A binder for this site on a bacterial DUF159 family protein has a mixed chemical problem to solve. A helical stretch presents greasy and aromatic side chains right beside charged ones, and the neighbouring strands and loops offer a similar blend. Covering the greasy parts is favourable, but any polar group that loses its water along the way needs a new partner.

The target sequence: MCGGVFYRANGKDARVYFPNPKATLPVSRKDGSVILLPWGRRKVQAGALPLGGWARLDSIYAGRWDRWFPVPVKLPVLQFMEKDVEGGTHWFDLTTGKWIQGLVARDQHEQRVYVVTVEPEREDAVHDRWPRILS

The starting binder, a 117-residue nanobody: EVQLVESGGGLVQPGRSLTLSCAASGFTFRSYAPGWYRQAPGKQRELVAAIYGGTTDYADSVKGRFTISRDNAKNSIYLQMNSLRPEDTALYYCAARGFGLSFYTYWGQGTQVTVSS

Modelled complex:
């Protein structure tokens, strides 16, 4: 699963990891501006929005997110991090014109952003979840 | 232009079978969550069957009788309806849900299935 990102937003660089309760993700707005939203929710954080930092595309289609009024967004990150099966950390670049899809979930009190994930294409069937990358 | 075109509806006797087809143009089903929905007179539209990546979801009322399938080469989905009952009478819609720039559903115009003696 995508456990970290690197981005440049509002004149600043950030390398961000999900376990940090202060972690934010950059979200592109329709007017072209970028805002920072909390990356998911951890057990130590209050609230009713889903725990974790990720939203499975199949769960979104199955309606499991509908109660939180899901909105698809662009996450203008430059790199993302995955761990391999041995726990090794790997950073991957986003090429120009590609972006990671996010989901903004909300309730009456707050909103948080989640990385949308898909299963990798199954050729050998041993990979973890992968961030959904769109053009 | 995006289009979903259903076919295969009709009038059949109880206990018989029908196959519905839906061909997509202007987009690829592989990138969406395709499904079949139905609306009986006086009722709300309900899910019949859908494909969510590698899994399928069926309404309880059709489990064991209906089977959804997808043919990516023909950009089509199908609904095999066996052991039809009068309660299956409805307008059947092909649909594709997309989570892209917005969260939206493309709908076909529907094909009527009528099950009666």
């Amino acid at each position: 699963m995508c456990g970290g990102v690197f981005y440049r937003a509002n004149g600043k660089d950030a390398r961000v990891y999900f376990p940090n309760p202060k972690a934010t993700l950059p979200v592109s707005r329709k007017d072209g501006s970028v805002i920072l939203l909390p990356w998911g929710r951890r057990k130590v954080q209050a609230g009713a929005l889903p725990l974790g930092g990720w939203a499975r595309l199949d769960s979104i289609y199955a309606g499991r997110w509908d109660r939180w009024f899901p909105v698809p967004v662009k996450l203008p990150v430059l790199q993302f991090m995955e761990k391999d099966v041995e726990g090794g950390t790997h950073w991957f670049d986003l090429t120009t014109g590609k972006w990671i899809q996010g989901l903004v979930a909300r309730d009456q009190h707050e909103q948080r952003v989640y990385v949308v994930t898909v299963e990798p294409e199954r050729e050998d069937a041993v990979h973890d979840r992968w961030p959904r990358i769109l053009s | 232009e995006v289009q979903l075109v259903e076919s295969g509806g009709g009038l059949v006797q109880p206990g018989r079978s029908l196959t519905l087809s839906c061909a997509a143009s202007g987009f690829t089903f592989r990138s969406y969550a395709p499904g079949w929905y139905r609306q009986a007179p006086g009722k709300q539209r309900e899910l019949v069957a859908a494909i969510y990546g590698g899994t399928t979801d069926y309404a309880d009322s059709v489990k064991g009788r209906f089977t959804i399938s997808r043919d990516n080469a023909k950009n089509s989905i199908y609904l095999q309806m066996n052991s039809l009952r009068p309660e299956d009478t409805a307008l059947y819609y092909c649909a594709a849900r997309g989570f892209g720039l917005s969260f939206y559903t493309y709908w076909g115009q529907g094909t009527q299935v009528t099950v009666s003696s």

Numbering runs sequentially along each chain rather than following an antibody scheme. All structures and outcomes here come from comparing computed models, not from measurement. Each mutant is judged against the parent sequence, meaning the best design so far.

In the binder's CDR3 loop, F99 nestles among target L57, I60, Y61, V71, P72, Q101 and L103, while its backbone hydrogen-bonds to Y61, Q101 and R132. What does F99->T do to affinity?

Result: It sharply reduces predicted affinity, and no reliable pose emerges. Threonine is probably too short and polar to cover this largely hydrophobic patch.

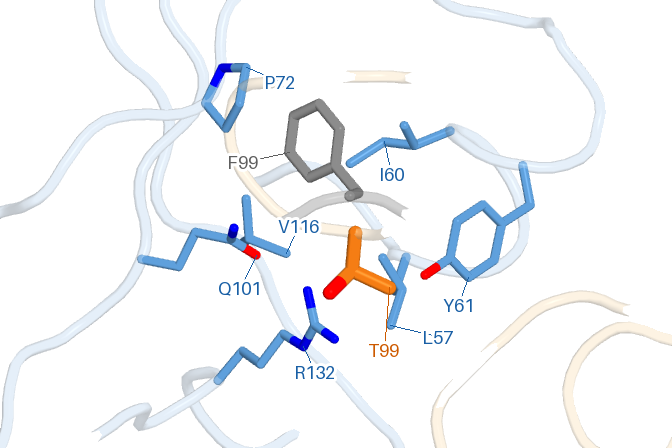
F99->T on the parent's pose, with the old side chain gray, the new one orange, and target residues including I60, Y61 and P72 blue. Each close-up shows one of several predicted models, with close polar atoms joined by dashes; the description keeps to bonds found in a majority of the models.

Binder R97, also in CDR3, lies against target Y61 and hydrogen-bonds to its backbone. Suppose R97->Y is introduced: what happens to binding?

Result: It is predicted to weaken greatly. The binder's placement becomes uncertain, perhaps because a rigid, neutral ring cannot replace arginine's flexible reach and charge.

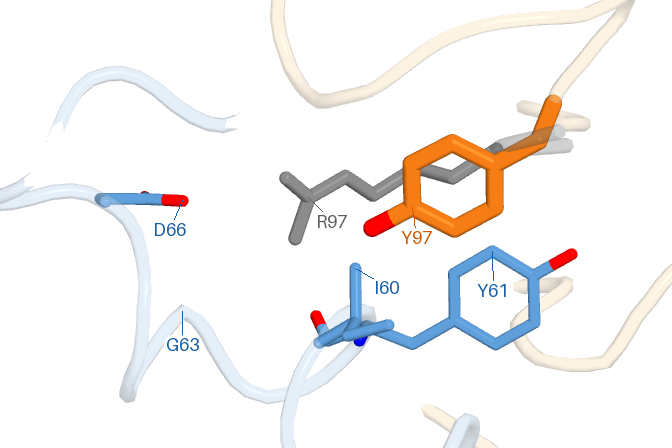
R97->Y on the parent's pose, beside target I60, Y61, G63 and D66.

In CDR1, binder R30 grazes target E121, and binder S31 grazes target Y61 and R132. In CDR3, the backbone of G100 hydrogen-bonds to target Q101. Does R30->G/S31->D/G100->D sacrifice binding strength?

Result: Yes, much of the predicted strength goes, along with any dependable pose. The shift toward negative charge or the loss of glycine's flexibility could be responsible, but the edits cannot be separated.

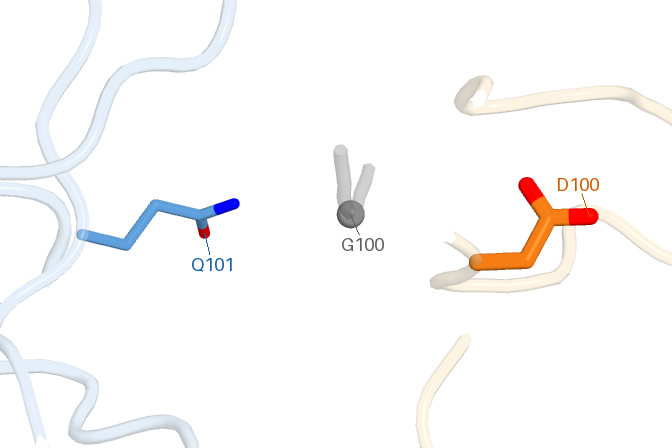
G100->D on the parent's pose, beside target Q101.

Binder A33, in CDR1, rests against target Y61. Which label fits A33->G: beneficial, detrimental or neutral?

Result: Beneficial in the prediction, and this becomes the parent sequence. G33 only brushes Y61, but in CDR2, binder Y52 now reaches target L57, and binder T55 touches and hydrogen-bonds to target D58. Y52 gives up target A62, and binder R97 loses its bond to the Y61 backbone. Removing a methyl group may let CDR2 settle more favourably against the helix.

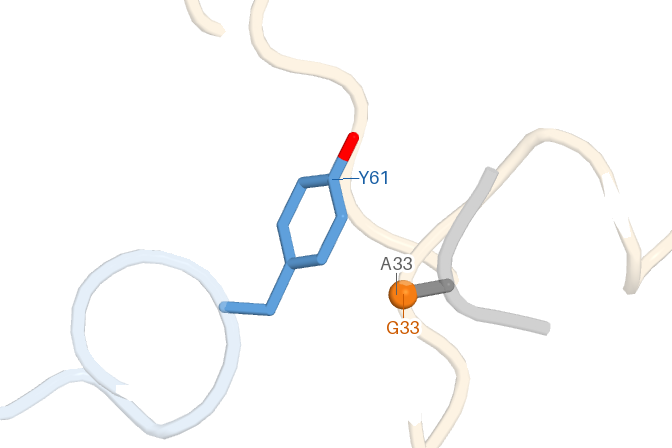
A33->G beside target Y61.

In this parent, binder R97 leans on target Y61 and forms a salt bridge with D66, while CDR3's S102 skims target P72. What does R97->S/S102->N do to affinity?

Result: Predicted affinity drops steeply, with no convincing bound arrangement. Serine cannot make the salt bridge, a plausible cause, though the asparagine may contribute.

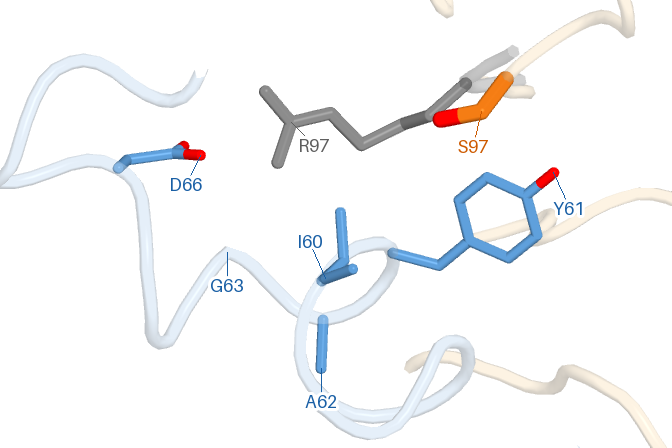
R97->S on the parent's pose, near target Y61, G63 and D66.

Binder Y52 lies across target L57, D58 and Y61. Binder S31 grazes that same Y61, and binder R97 contacts both it and target D66. Suppose S31->A/Y52->V/R97->K is introduced: what happens to binding?

Result: It is expected to weaken severely, and the pose is unresolved. Keeping a positive charge at 97 is not enough in this combination. Lysine lacks arginine's forked hydrogen-bonding tip and valine lacks tyrosine's broad ring, and either loss could matter.

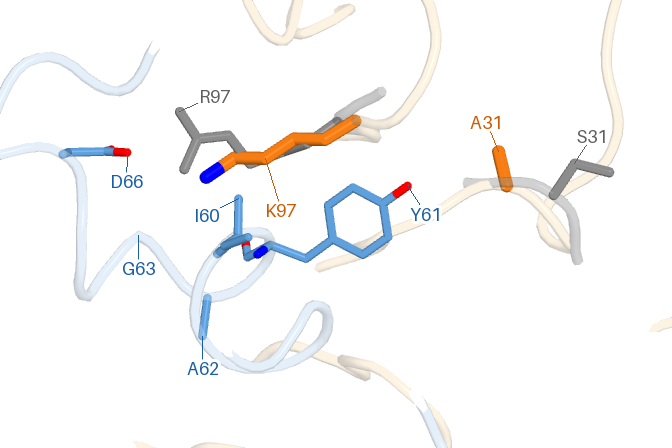
R97->K and S31->A on the parent's pose, near target Y61 and D66.

Binder Y32 and G33, neighbours in CDR1, each make only glancing contact with target Y61. Does Y32->F/G33->F sacrifice binding strength?

Result: Yes, the computed loss is large. F32 has no lasting contact, while F33 presses against Y61. Binder Y37 gains a hydrogen bond to that residue's backbone, and binder F103 reaches target P72. However, binder Y52 and T55 lose target L57 and D58, respectively. Those contacts arrived with G33, suggesting that bulk here displaces CDR2.

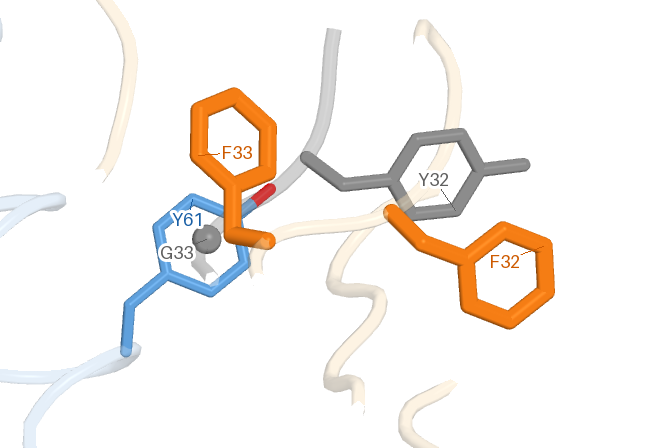
G33->F and Y32->F beside target Y61.

Binder G33 sits at the edge of target Y61, and binder Y58, in CDR2, has no consistent partner. Is G33->I/Y58->D beneficial, detrimental or neutral?

Result: Strongly detrimental in the prediction, leaving no trustworthy pose. Crowding by a branched side chain at 33 would fit the earlier mutants, although the new aspartate cannot be excluded.

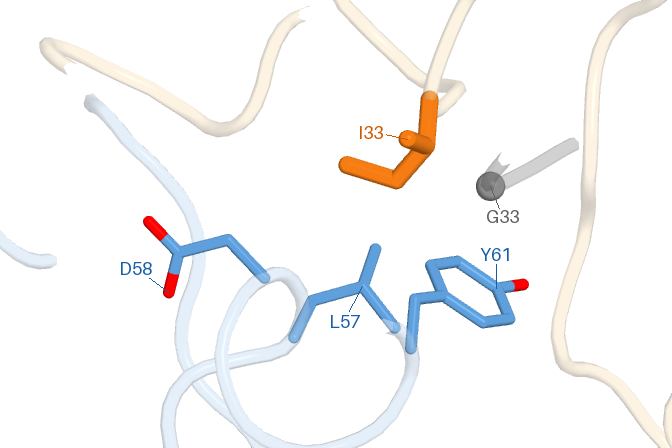
G33->I near target L57, D58 and Y61.

Binder D57, in CDR2, touches target A62 and pairs with the charge of R64. Binder G33 and S102 lightly contact target Y61 and P72, respectively. What does G33->I/D57->M/S102->V do to affinity?

Result: It greatly reduces modelled affinity, and the binder finds no clear seat. Added bulk at 33 and removal of the acid at 57 are both reasonable suspects.

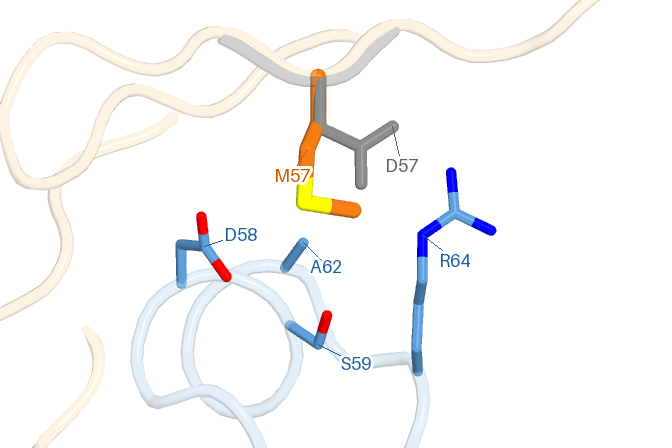
D57->M on the parent's pose, near target D58, S59, A62 and R64.

Binder Y52 spans L57, D58 and Y61 on the target helix. Suppose Y52->L is introduced alone: what happens to binding?

Result: It is predicted to become far weaker. L52 touches target Y61 and A62 but misses L57 and D58. Binder T55 also lets go of target D58, and binder D57 of target A62. Hydrophobicity alone seems insufficient, and the flat ring may help position the surrounding loop.

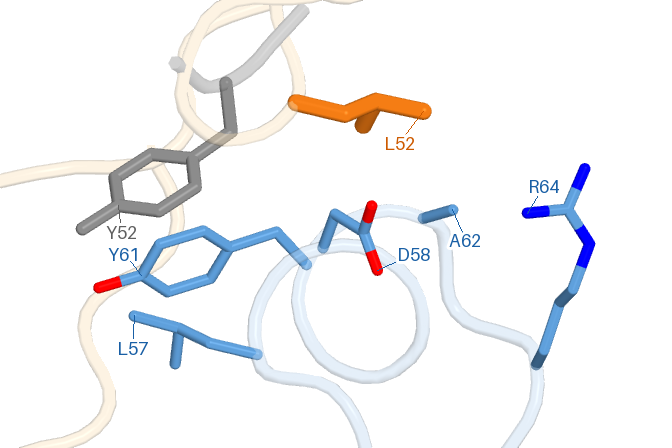
Y52->L among target L57, D58, Y61, A62 and R64.

The edit Y52->W puts a larger ring in place of that same tyrosine, over target L57, D58 and Y61. Does it sacrifice binding strength?

Result: Yes, predicted strength falls, though less than with leucine. W52 contacts target D58, Y61 and A62 and hydrogen-bonds to D58's side chain and backbone, while binder R97 regains its bond to the Y61 backbone. But the ring misses target L57, and binder T55 and D57 lose their packing against target D58 and A62. The new hydrogen bonds apparently do not repay the poorer fit.

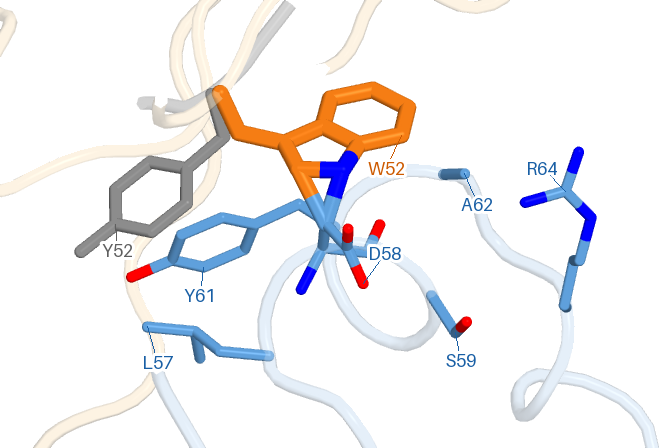
Y52->W near target L57, D58, Y61 and A62.

Binder D57 rests on target A62 and makes a salt bridge with R64. Which label suits D57->P: beneficial, detrimental or neutral?

Result: Detrimental, as computed. P57 makes no stable contact, binder Y52 loses target L57, and binder T55 loses target D58, although binder R97 recovers its bond to the backbone of target Y61. Proline removes the charge and restricts the backbone, which may unsettle CDR2.

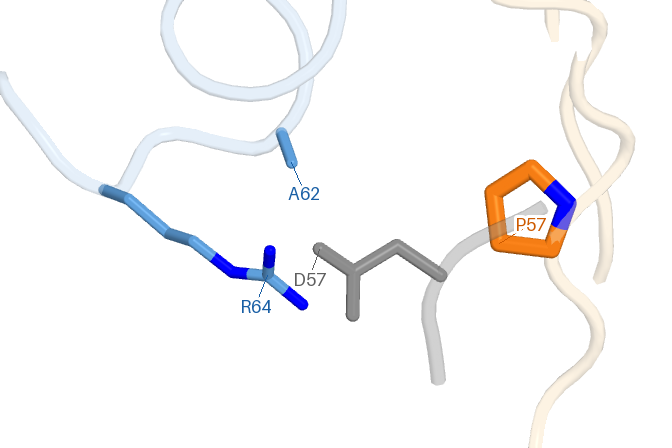
D57->P beside target A62 and R64.

Binder F103, in CDR3, sits against target I60 and P70, while binder R30 and CDR2's G53 have no steady partners in this parent. What does R30->S/G53->K/F103->Y do to affinity?

Result: It raises predicted affinity, and all three edits enter the parent sequence. Y103 contacts target D66 and P70 and hydrogen-bonds to D66 and the I60 backbone, while S30 and K53 stay unengaged. Binder Y58 and R97 gain backbone-mediated hydrogen bonds with target R64 and Y61, respectively, and binder F99 stops packing against Y61. The added hydroxyl, well suited to these polar partners, is the likeliest explanation, but it is not tested alone.

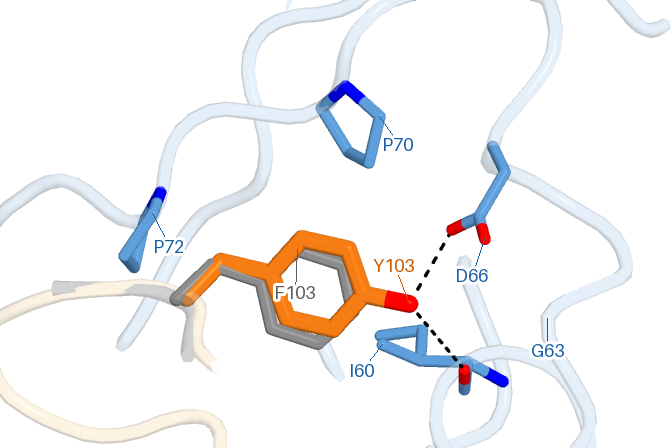
F103->Y among target I60, G63, D66, P70 and P72.

Binder Y52 still covers target L57, D58 and Y61, and binder S102 just reaches target P72. Suppose Y52->V/S102->L is introduced: what happens to binding?

Result: It is expected to weaken drastically, with no credible docking. Since leucine at 52 is costly by itself, losing the ring may be explanation enough, though the edit at 102 could add to it.

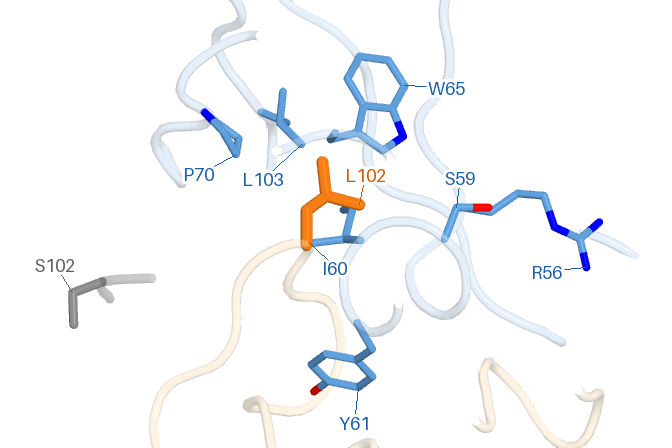
S102->L on the parent's pose, with target residues including I60, Y61, W65 and P70.

In CDR3, binder G98 brushes target Y61. Binder F99 contacts target L57, I60, P72, Q101 and L103, with its backbone bonded to Q101 and R132. Does G98->Y/F99->M sacrifice binding strength?

Result: No, predicted strength improves, and both edits are carried forward. Y98 still only brushes Y61. M99 trades target L57 for V116, keeps the other packing partners, and bonds through its backbone to Y61 and R132. Binder D57, R97 and Y103 add packing against target R64, G63 and I60, respectively. Flexible methionine may mould to the patch, or replacing glycine may steady the loop, so neither edit takes sole credit.

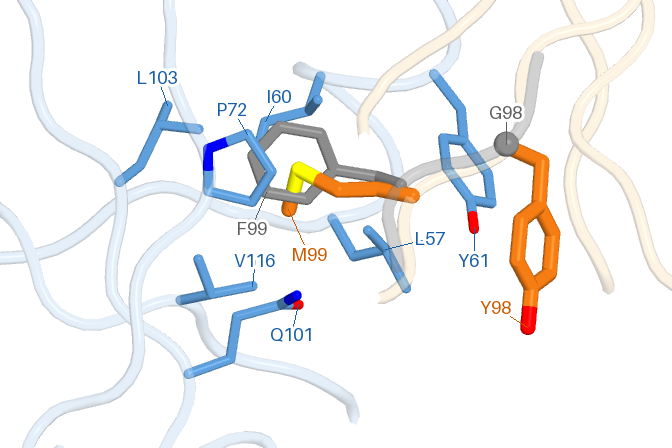
F99->M and G98->Y near target I60, Y61, P72, L103 and V116.

Binder S102 remains in marginal contact with target P72. Is S102->K beneficial, detrimental or neutral?

Result: About neutral in the prediction, so the parent sequence stays. K102 likewise skims P72, probably leaving its charge in water. This tolerance hints that the earlier mutants involving 102 suffer mainly from their other edits.

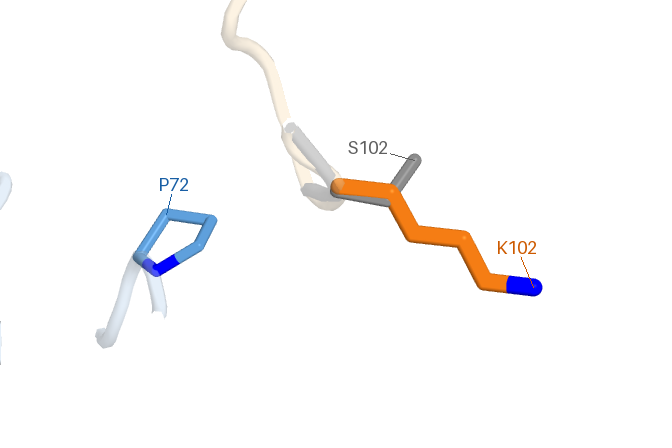
S102->K beside target P72.

Binder M99 fits among target I60, P72, Q101, L103 and V116. Binder Y103 contacts target I60, D66, P70 and P72, hydrogen-bonding to D66 and the I60 backbone. What does M99->T/Y103->Q do to affinity?

Result: It reduces computed affinity by a wide margin. T99 touches target Y61 and hydrogen-bonds to Q101 and, through its backbone, R132. Binder Q103 touches target P72 and bonds to the P70 backbone. Binder Y37 loses a hydrogen bond to the backbone of target A62, and binder D57 and R97 lose packing against target R64 and G63. The new polar contacts seem a poor substitute for the lost hydrophobic coverage.

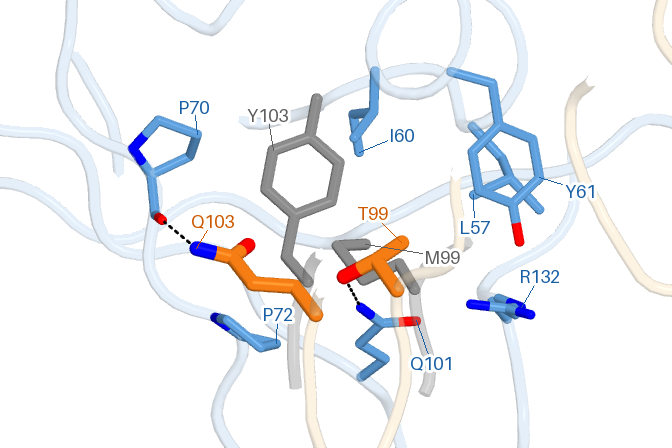
M99->T and Y103->Q near target I60, Y61, P70, P72, Q101 and R132.

The best design overall carries R30->S/A33->G/G53->K/G98->Y/F99->M/F103->Y. It has a confidently modelled interface and is predicted to bind far better than the starting nanobody.

Its sequence: EVQLVESGGGLVQPGRSLTLSCAASGFTFSSYGPGWYRQAPGKQRELVAAIYKGTTDYADSVKGRFTISRDNAKNSIYLQMNSLRPEDTALYYCAARYMGLSYYTYWGQGTQVTVSS

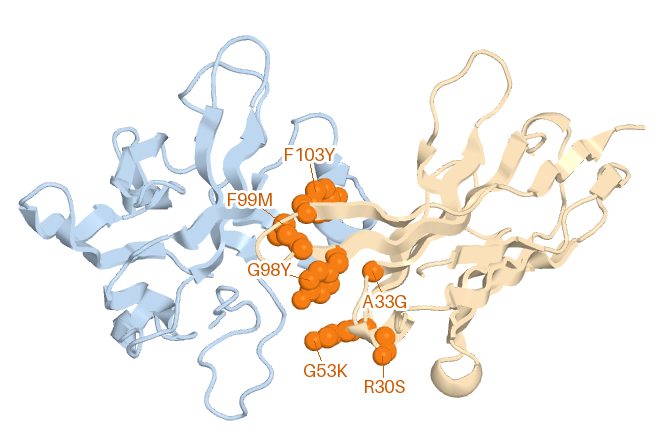
The final complex, with the target pale blue, the binder pale orange, and side chains that differ from the start as orange spheres.

The predictions favour a binder whose CDR3 serves both sides of the site's chemistry. Position 99 wants a sizeable hydrophobic side chain, methionine or phenylalanine, against target I60, P72 and L103. Arginine at 97 and tyrosine at 103 combine packing with polar bonds to target D66, while binder G100 offers its backbone to target Q101. Position 102 can accept lysine, without apparent gain.

Along the target helix, the models prefer tyrosine at binder position 52, supported by T55 against target D58 and an aspartate at 57 facing target R64. Glycine at 33 appears to leave room for that arrangement. They argue against bulk at 33, leucine or tryptophan at 52, proline at 57, replacing the arginine at 97, and a small polar residue at 99. On this surface, an added hydrogen bond seems to pay only when the surrounding packing largely survives.